User: The target is aldo-keto reductase AFTS1.

Target sequence: MSTSQRPLPISLASSLDSTKCEYRQLGKSGLRVSVPIFGCAGFGDPTGIRPWVLGEEEAISLLKAAYDRGINTWDTANIYSNGLSETFIGKAIKKHAIPREKVVLLTKCFWAVGEDQSVQHAMMPVEKSKDYQNMFGLSRAAIFNAVDASLRRLDTTYIDVLQVHRFDPGVPIE

Starting minibinder: GVSVYRAPFDFDDQIDILMETGELVVYLNPFRKDPDTLVLDVTVEDSDGNYEEKIVIFRKEKN

A model of the two together, with the target as the first chain:
């Protein structure tokens, strides 16, 4: 192992000591992501239909613990707990005063987010409802609506990576 | 594979243990099954760059 023979500034030495993960370039983009990426699918309301998920307080605390160790890349989706996963991420950043530019946010769209927690697109015929038109799928209107809602829940002006949350049988991928 | 650890129920300790196992964790997806247990779906990468999915379980230490 190669070691520096020059003493490091205290702030950098402390930062390096706190960093417990690695980083890799995401494809050809130049964007650096933490190894590991932190998946946020298990965030939600444990008093609801999925009692095994992490609630708001625990999710925020776990994200803080991960962030403090350099795990800065957080992967969620708009459908995760009908938007609660994205909401908890926004609250974690605000509560702990985490600089937004030091976090890499990945999210996804495709499925309609229920207007309340009792509605679940995968289980219910939301596509026939007047209130869910253009709230699912990959049309331009659906994507703009989904992204605007994700930005509000994440409480931020930008998303670092938007992914397709695949398997929309109603809209062929062209 | 499944790995089970007993630790104080403190997320700082649990993340430290996960990152110090000697395996290269490339994805972690935590959820909790009950108040005394944290379960993570974890993807690790071996020296050849192959991925393995594992379950890591942290149980609260008994006082």

All structures and binding effects discussed here are computed predictions, not laboratory measurements.

In round 1, how would you characterise the predicted effect of I15->W and V26->S in the binder?

Expert: Binding is predicted to be greatly impaired. The binder's helix residue I15 rests against target L62 and R69, whereas tryptophan meets target I71 instead. On the binder's second strand, serine keeps V26's backbone hydrogen bond to target I37 but loses the nonpolar contact with target V35. Either change could be responsible, and the starting design remains the parent sequence.

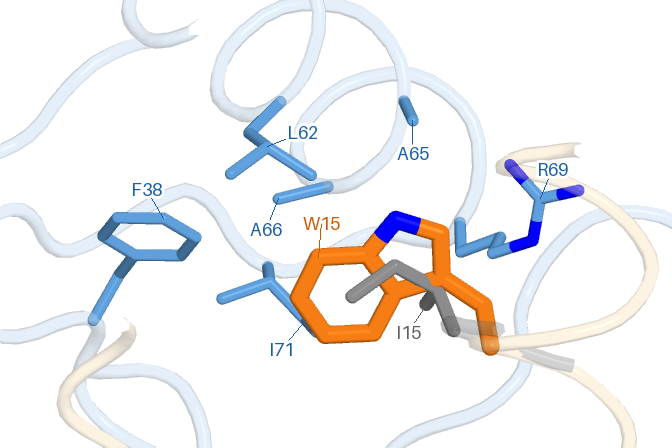
I15->W near target L62, R69 and I71, with the old side chain gray, the new one orange and target residues blue. Each close-up shows one of several predicted models, with close polar atoms joined by dashes; some don't hold up in repeat predictions, and the text doesn't count them.

User: True or false: in round 2, D16->K, N29->R and E45->Q are predicted to favor binding over the parent sequence.

Expert: False; they are predicted to disfavor it strongly and are dropped. Lysine removes helix residue D16's salt bridge to target R69. On the third strand, glutamine reduces E45's salt bridge with target R24 to a hydrogen bond. Arginine at 29 reaches target A41 as well as G39, but that probably cannot offset losing the acids that complement the target's arginines.

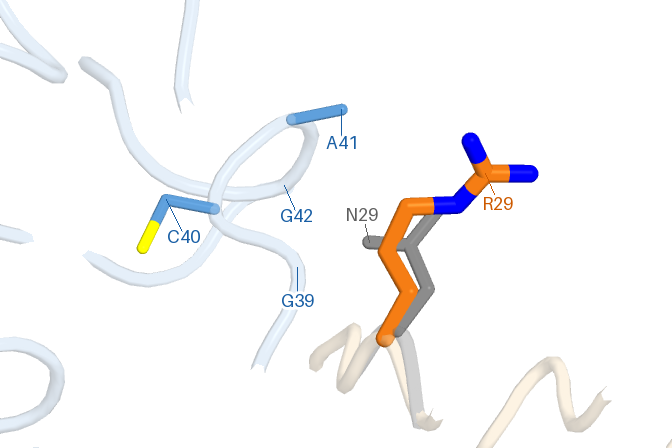
N29->R beside target G39 and A41.

User: Is the binder expected to bind better with round 3's I15->D, L24->S and N29->S?

Expert: No, far worse in the prediction, so the parent sequence stands. Position 15 loses target L62 and R69, and loop position 24 loses target V35, while serine at 29 still touches target G39. The binder also sits differently, plausibly because small polar groups cannot replace its hydrophobic anchors.

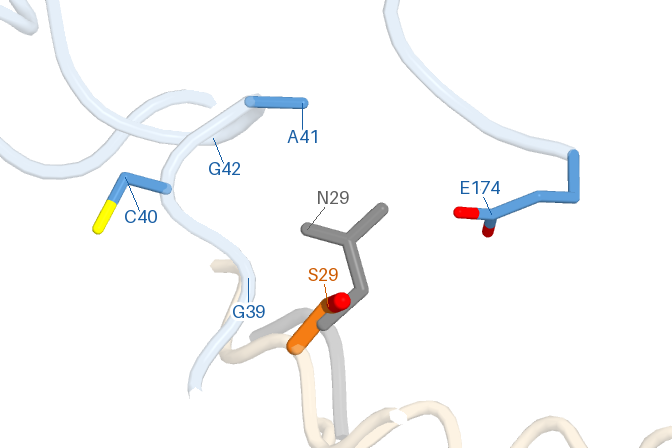
N29->S beside target G39, C40 and A41.

User: If round 4's variant with F11->L, D12->E and E45->K were made, would it lose grip on the target?

Expert: Yes, its predicted grip loosens greatly, and it is discarded. In the helix, F11 spans target E58, S61 and L62, but leucine reaches only L62. Glutamate at 12 merely grazes target A65 and R69, losing D12's salt bridge to R69. Lysine at 45 reverses the charge that pairs with target R24. The lost charge pairs may matter, though no substitution is isolated.

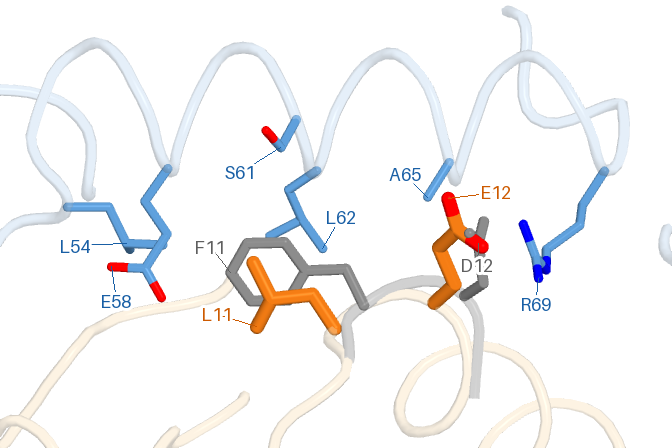
F11->L and D12->E facing target E58, S61, L62 and R69.

User: Characterise the predicted outcome of L24->I and Y27->Q in round 5.

Expert: Modelled binding is severely impaired, so neither is kept. Isoleucine at 24 only brushes target R24 and V35, where leucine sits against V35. On the second strand, glutamine retains Y27's contact with target I37 and hydrogen bond to target D75, but loses the ring's packing against G39 and D75. Binder V26 also leaves target V35. This suggests that a hydrogen bond cannot replace close nonpolar fit.

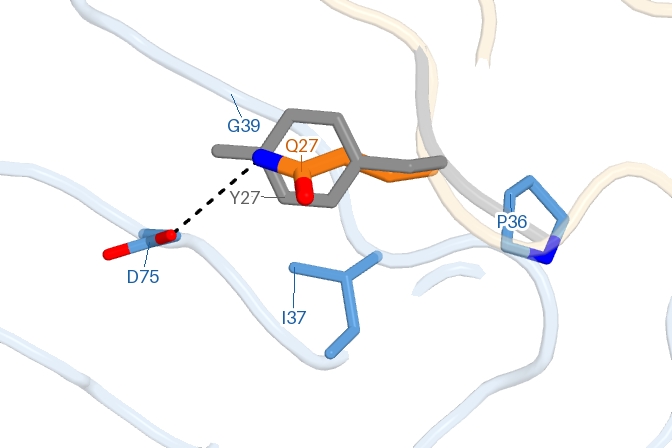
Y27->Q beside target I37, G39 and D75.

User: True or false: round 6's M19->F and V25->I are expected to favor binding.

Expert: False; predicted binding is far poorer, and the parent sequence is retained. There, helix residue M19 lies against target K20, C21 and P36, and loop residue V25 also touches P36. The variant cannot be placed reliably on the target, so its contacts offer no explanation.

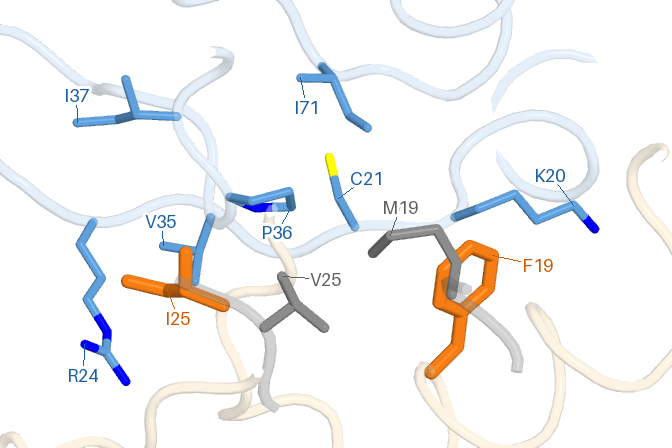
M19->F and V25->I near target K20, C21 and P36, with the variant overlaid on the parent sequence's pose.

User: Does predicted binding get better with R32->Q and E45->P in round 7?

Expert: No, it is predicted to be much worse, and both are dropped. Glutamine keeps strand residue R32's backbone hydrogen bond to target W52 and its contact with L54, but loses the salt bridge to target E58. Proline at 45 removes the salt bridge to target R24 and, lacking a backbone amide hydrogen, may also disturb the binder's third strand.

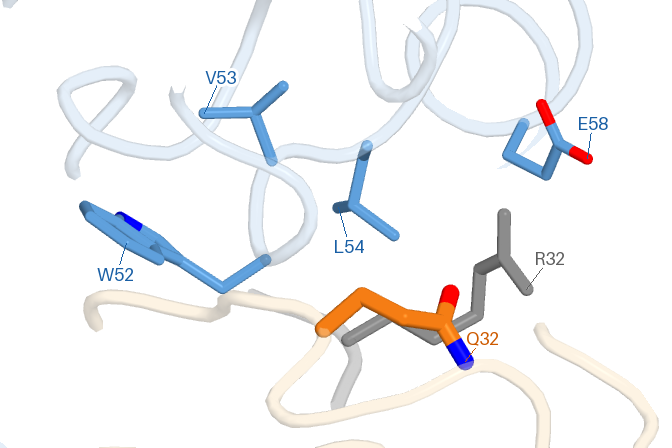
R32->Q beside target W52, L54 and E58.

User: Would a variant with round 8's D12->E and D16->S lose grip?

Expert: Yes, its modelled grip loosens sharply, so the parent sequence stays. Both helix aspartates form salt bridges with target R69. Glutamate at 12 settles against target A65 instead, and serine at 16 scarcely reaches R69. As in round 4, glutamate keeps the charge but loses the pairing, which suggests that side-chain length matters here too.

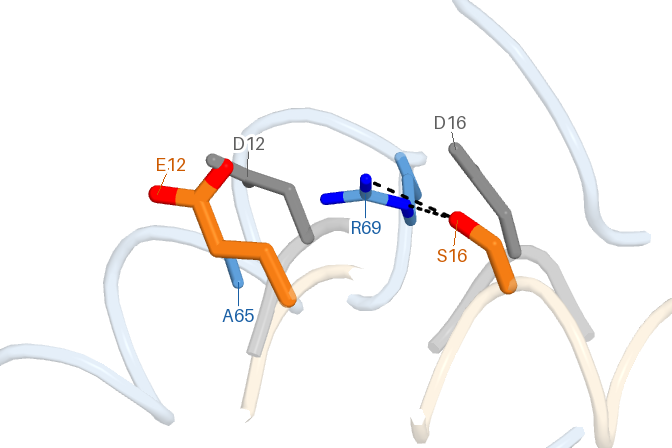
D12->E and D16->S facing target A65 and R69.

User: For round 9, characterise the predicted effect of L24->R and L28->F.

Expert: Predicted binding improves. The binder's new R24 trades contact with target V35 for a salt bridge to target E22, despite lying near the target's own positively charged R24. On the second strand, phenylalanine keeps L28's backbone hydrogen bonds to target I37 and G39 and extends its packing from P36 and F38 to I37 and I71. The ring may fill this hydrophobic patch more fully, though either substitution could drive the gain. Both enter the parent sequence.

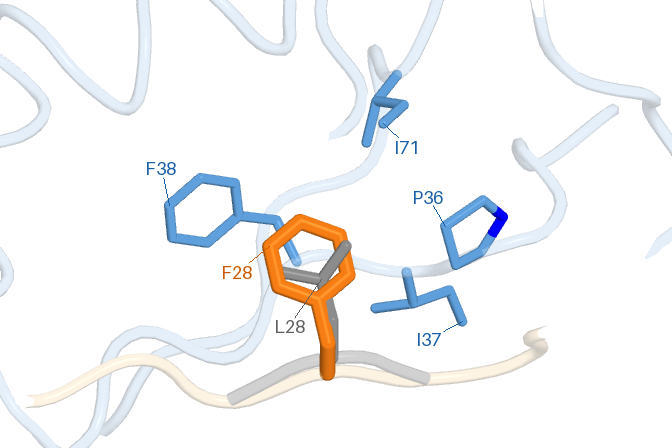
L28->F among target P36, I37, F38 and I71.

User: True or false: relative to this parent sequence, round 10's I15->F and N29->D are predicted to favor binding.

Expert: False; they are predicted to disfavor it, and neither carries forward. Phenylalanine at 15 keeps target L62, gives up R69 and gains F38, A65 and A66. Aspartate preserves N29's contact with target G39 and its hydrogen bond to the backbone of target A41. The contacts do not readily explain the decline.

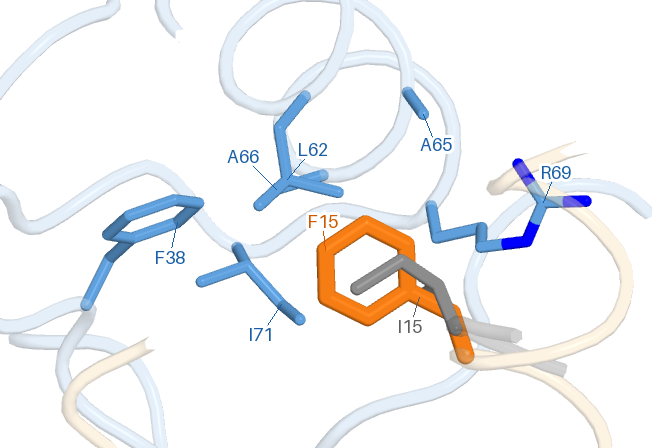
I15->F among target F38, L62, A65 and A66.

User: Is binding expected to be better with I15->L, R24->E and F28->L in round 11?

Expert: No, it is expected to be far worse, so the parent sequence holds. Leucine at 15 exchanges target L62 for A65. Glutamate at 24 pairs with target R24 and touches V35, but lies near the like charge of target E22. Leucine at 28 gives up the ring's packing against target I37 and I71, and binder F11 slips off target E58 and S61. This fits a useful role for F28 without isolating it.

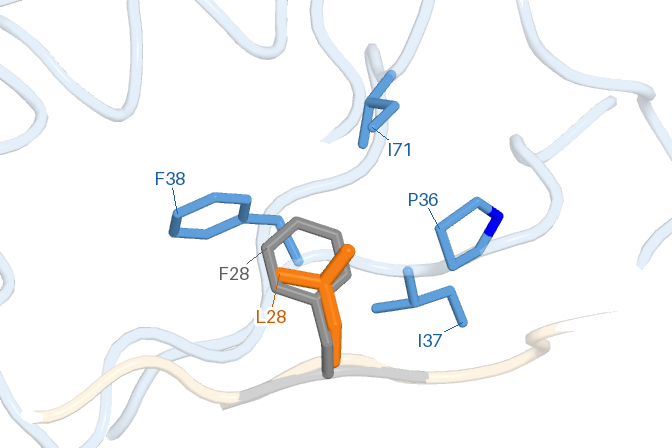
F28->L among target P36, I37, F38 and I71.

User: If R32->Y and E45->D were made for round 12, would the binder lose grip?

Expert: Yes, its predicted grip loosens, and both are set aside. Tyrosine lies against target W52, L54 and E58, but replaces R32's salt bridge to E58 with a hydrogen bond. Aspartate at 45 hardly reaches target R24, apparently too short for glutamate's salt bridge. Weaker charge pairing is a plausible cause, as in round 7.

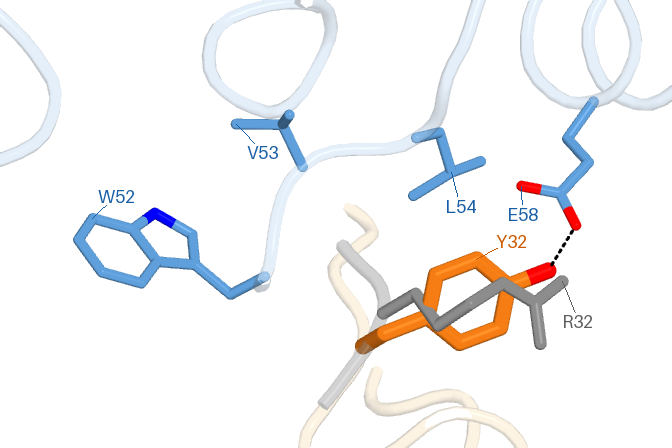
R32->Y beside target W52, L54 and E58.

User: How would you characterise the predicted outcome of round 13's F11->A, Q14->I and D41->F?

Expert: Computed binding improves. Alanine at 11 loses target E58 but still meets S61 and L62. Two polar residues with no lasting target contact become hydrophobic partners: I14 in the helix reaches target L62, and F41 on the third strand meets target W52 and P172. Binder I15 gains target A65 and A66, and binder M19 gains I71, although binder R32 loses its backbone hydrogen bond to W52. Broader nonpolar burial probably helps, and all three substitutions join the parent sequence.

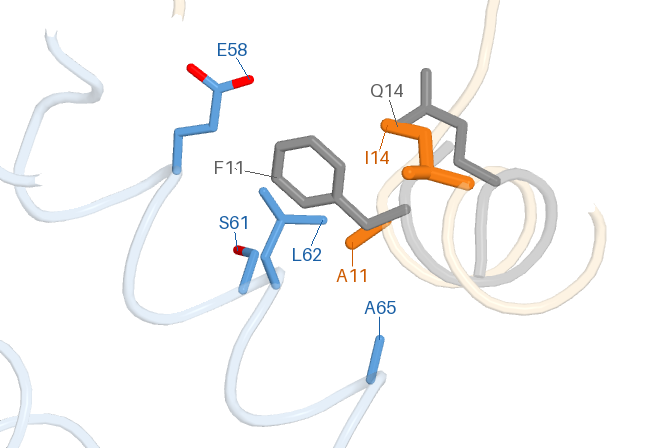
F11->A and Q14->I facing target E58, S61 and L62.

User: True or false: I15->F and M19->F in round 14 are expected to favor binding.

Expert: False; they are expected to disfavor it and are not retained. Phenylalanine at 15 adds target F38 and I71, and phenylalanine at 19 adds target K20 and R69. However, binder I14 loses target L62 and binder P30 loses target L54. The larger rings may gain their contacts by displacing other parts of the interface.

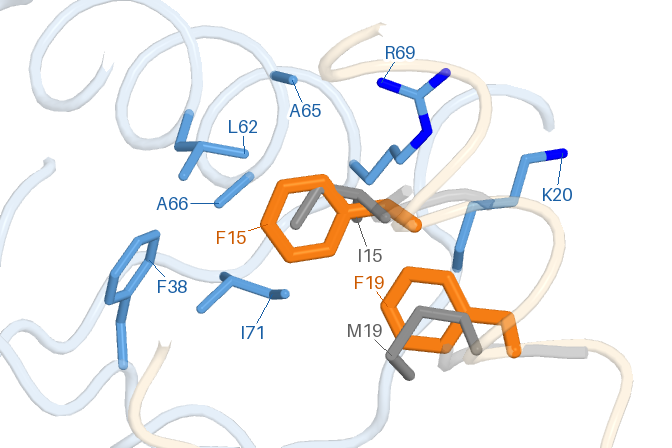
I15->F and M19->F near target K20, F38, L62, R69 and I71.

User: Does the binder do better in the predictions with round 15's I15->F, F31->Y and T43->I?

Expert: No, modelled binding is worse, leaving the parent sequence in place. Phenylalanine at 15 again adds target F38 and I71, while binder A11 loses target S61 and binder I14 loses L62. On the second strand, tyrosine keeps F31's contacts with target A41, G42, W52 and P172 but loses V171. Position 43, on the third strand, makes no stable target contact with either side chain.

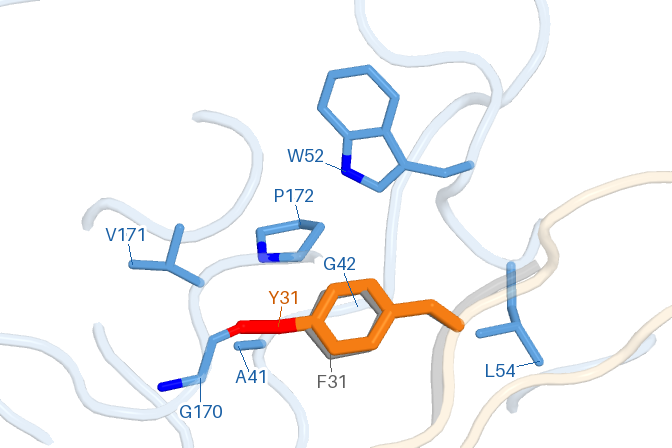
F31->Y among target A41, W52, V171 and P172.

User: Would round 16's variant, with I15->F and F31->Y, lose grip?

Expert: Yes, its predicted grip loosens, and it is dropped, so the previous decline does not require T43->I. The helix shows the same gains and losses, and tyrosine at 31 now misses target A41 as well as V171. Either the bulk at 15 or the added hydroxyl at 31 could upset the fit.

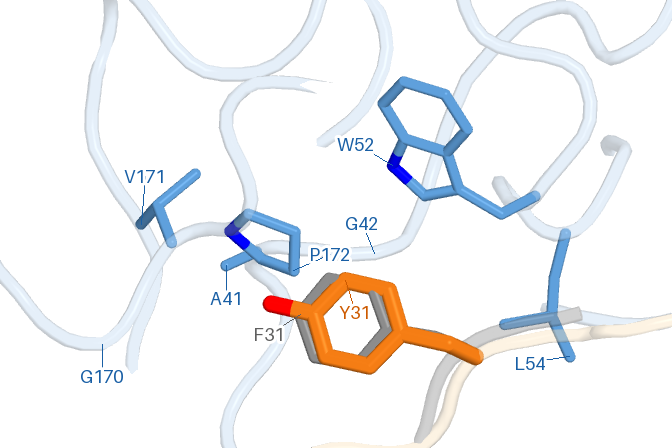
F31->Y near target A41, G42, W52 and V171.

User: Characterise the predicted outcome of M19->F and T21->L in round 17.

Expert: Predicted binding is about unchanged, and the parent sequence is kept. Phenylalanine at 19 adds target K20 and R69 to methionine's contacts, while binder F31 loses target V171 and P172, so the changes may cancel. Loop position 21 has no persistent target contact before or after. The tolerance of M19->F here points to I15->F as the likelier liability in round 14.

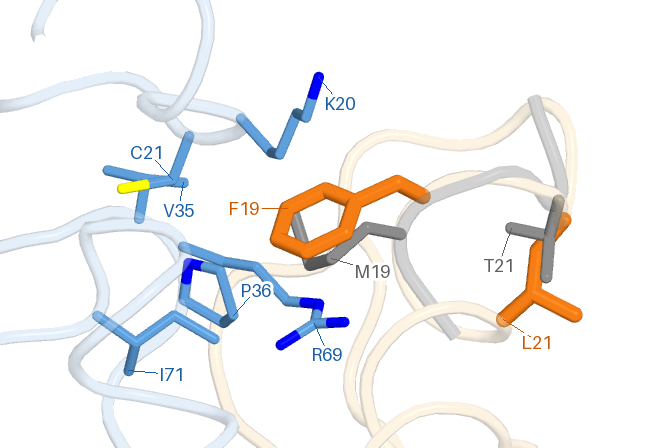
M19->F and T21->L near target K20, C21, P36 and R69.

User: Which design comes out best overall?

Expert: The design from round 13, which carries F11->A, Q14->I, L24->R, L28->F and D41->F. It is predicted to bind far better than the starting design, with a confidently modelled interface.

Final sequence: GVSVYRAPFDADDIIDILMETGERVVYFNPFRKDPDTLVLFVTVEDSDGNYEEKIVIFRKEKN

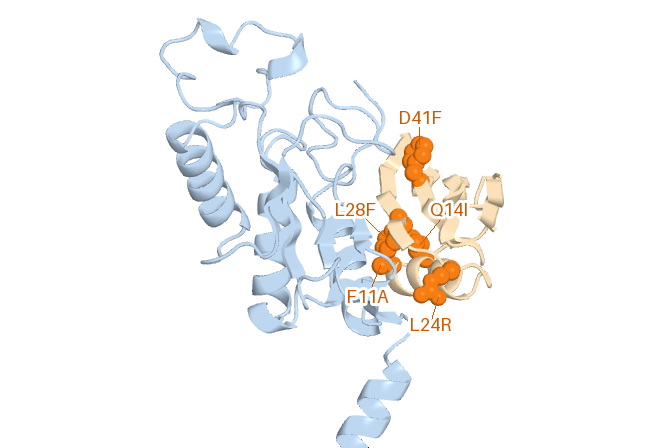
The final complex, with the target pale blue, the binder pale orange and side chains that differ from the start as orange spheres.

User: What does this target want from a binder?

Expert: The predictions favor a strand whose backbone hydrogen-bonds to target I37 and G39 through binder positions 26 and 28, with nonpolar and aromatic side chains along it. Binder V26 covers target V35, Y27 meets target G39 and D75, and F28 fits against target P36, F38 and I71. Binder F31 and F41 provide rings for target W52 and P172.

On the helix, they favor small to medium hydrophobic residues: binder A11, I14 and I15 around target L62, and M19 against target P36 and I71. Around this core they favor complementary charges of suitable length, with binder D12 and D16 for target R69, binder E45 for target R24, binder R32 for target E58 and binder R24 for target E22.

The predictions argue against removing those charge pairs, changing the length of the acids at 12 and 45, or making hydrophobic anchors polar. Every variant that replaces I15 fares worse, even when an aromatic ring there touches more of the target. Because the substitutions come in groups, these preferences for individual positions remain inferences.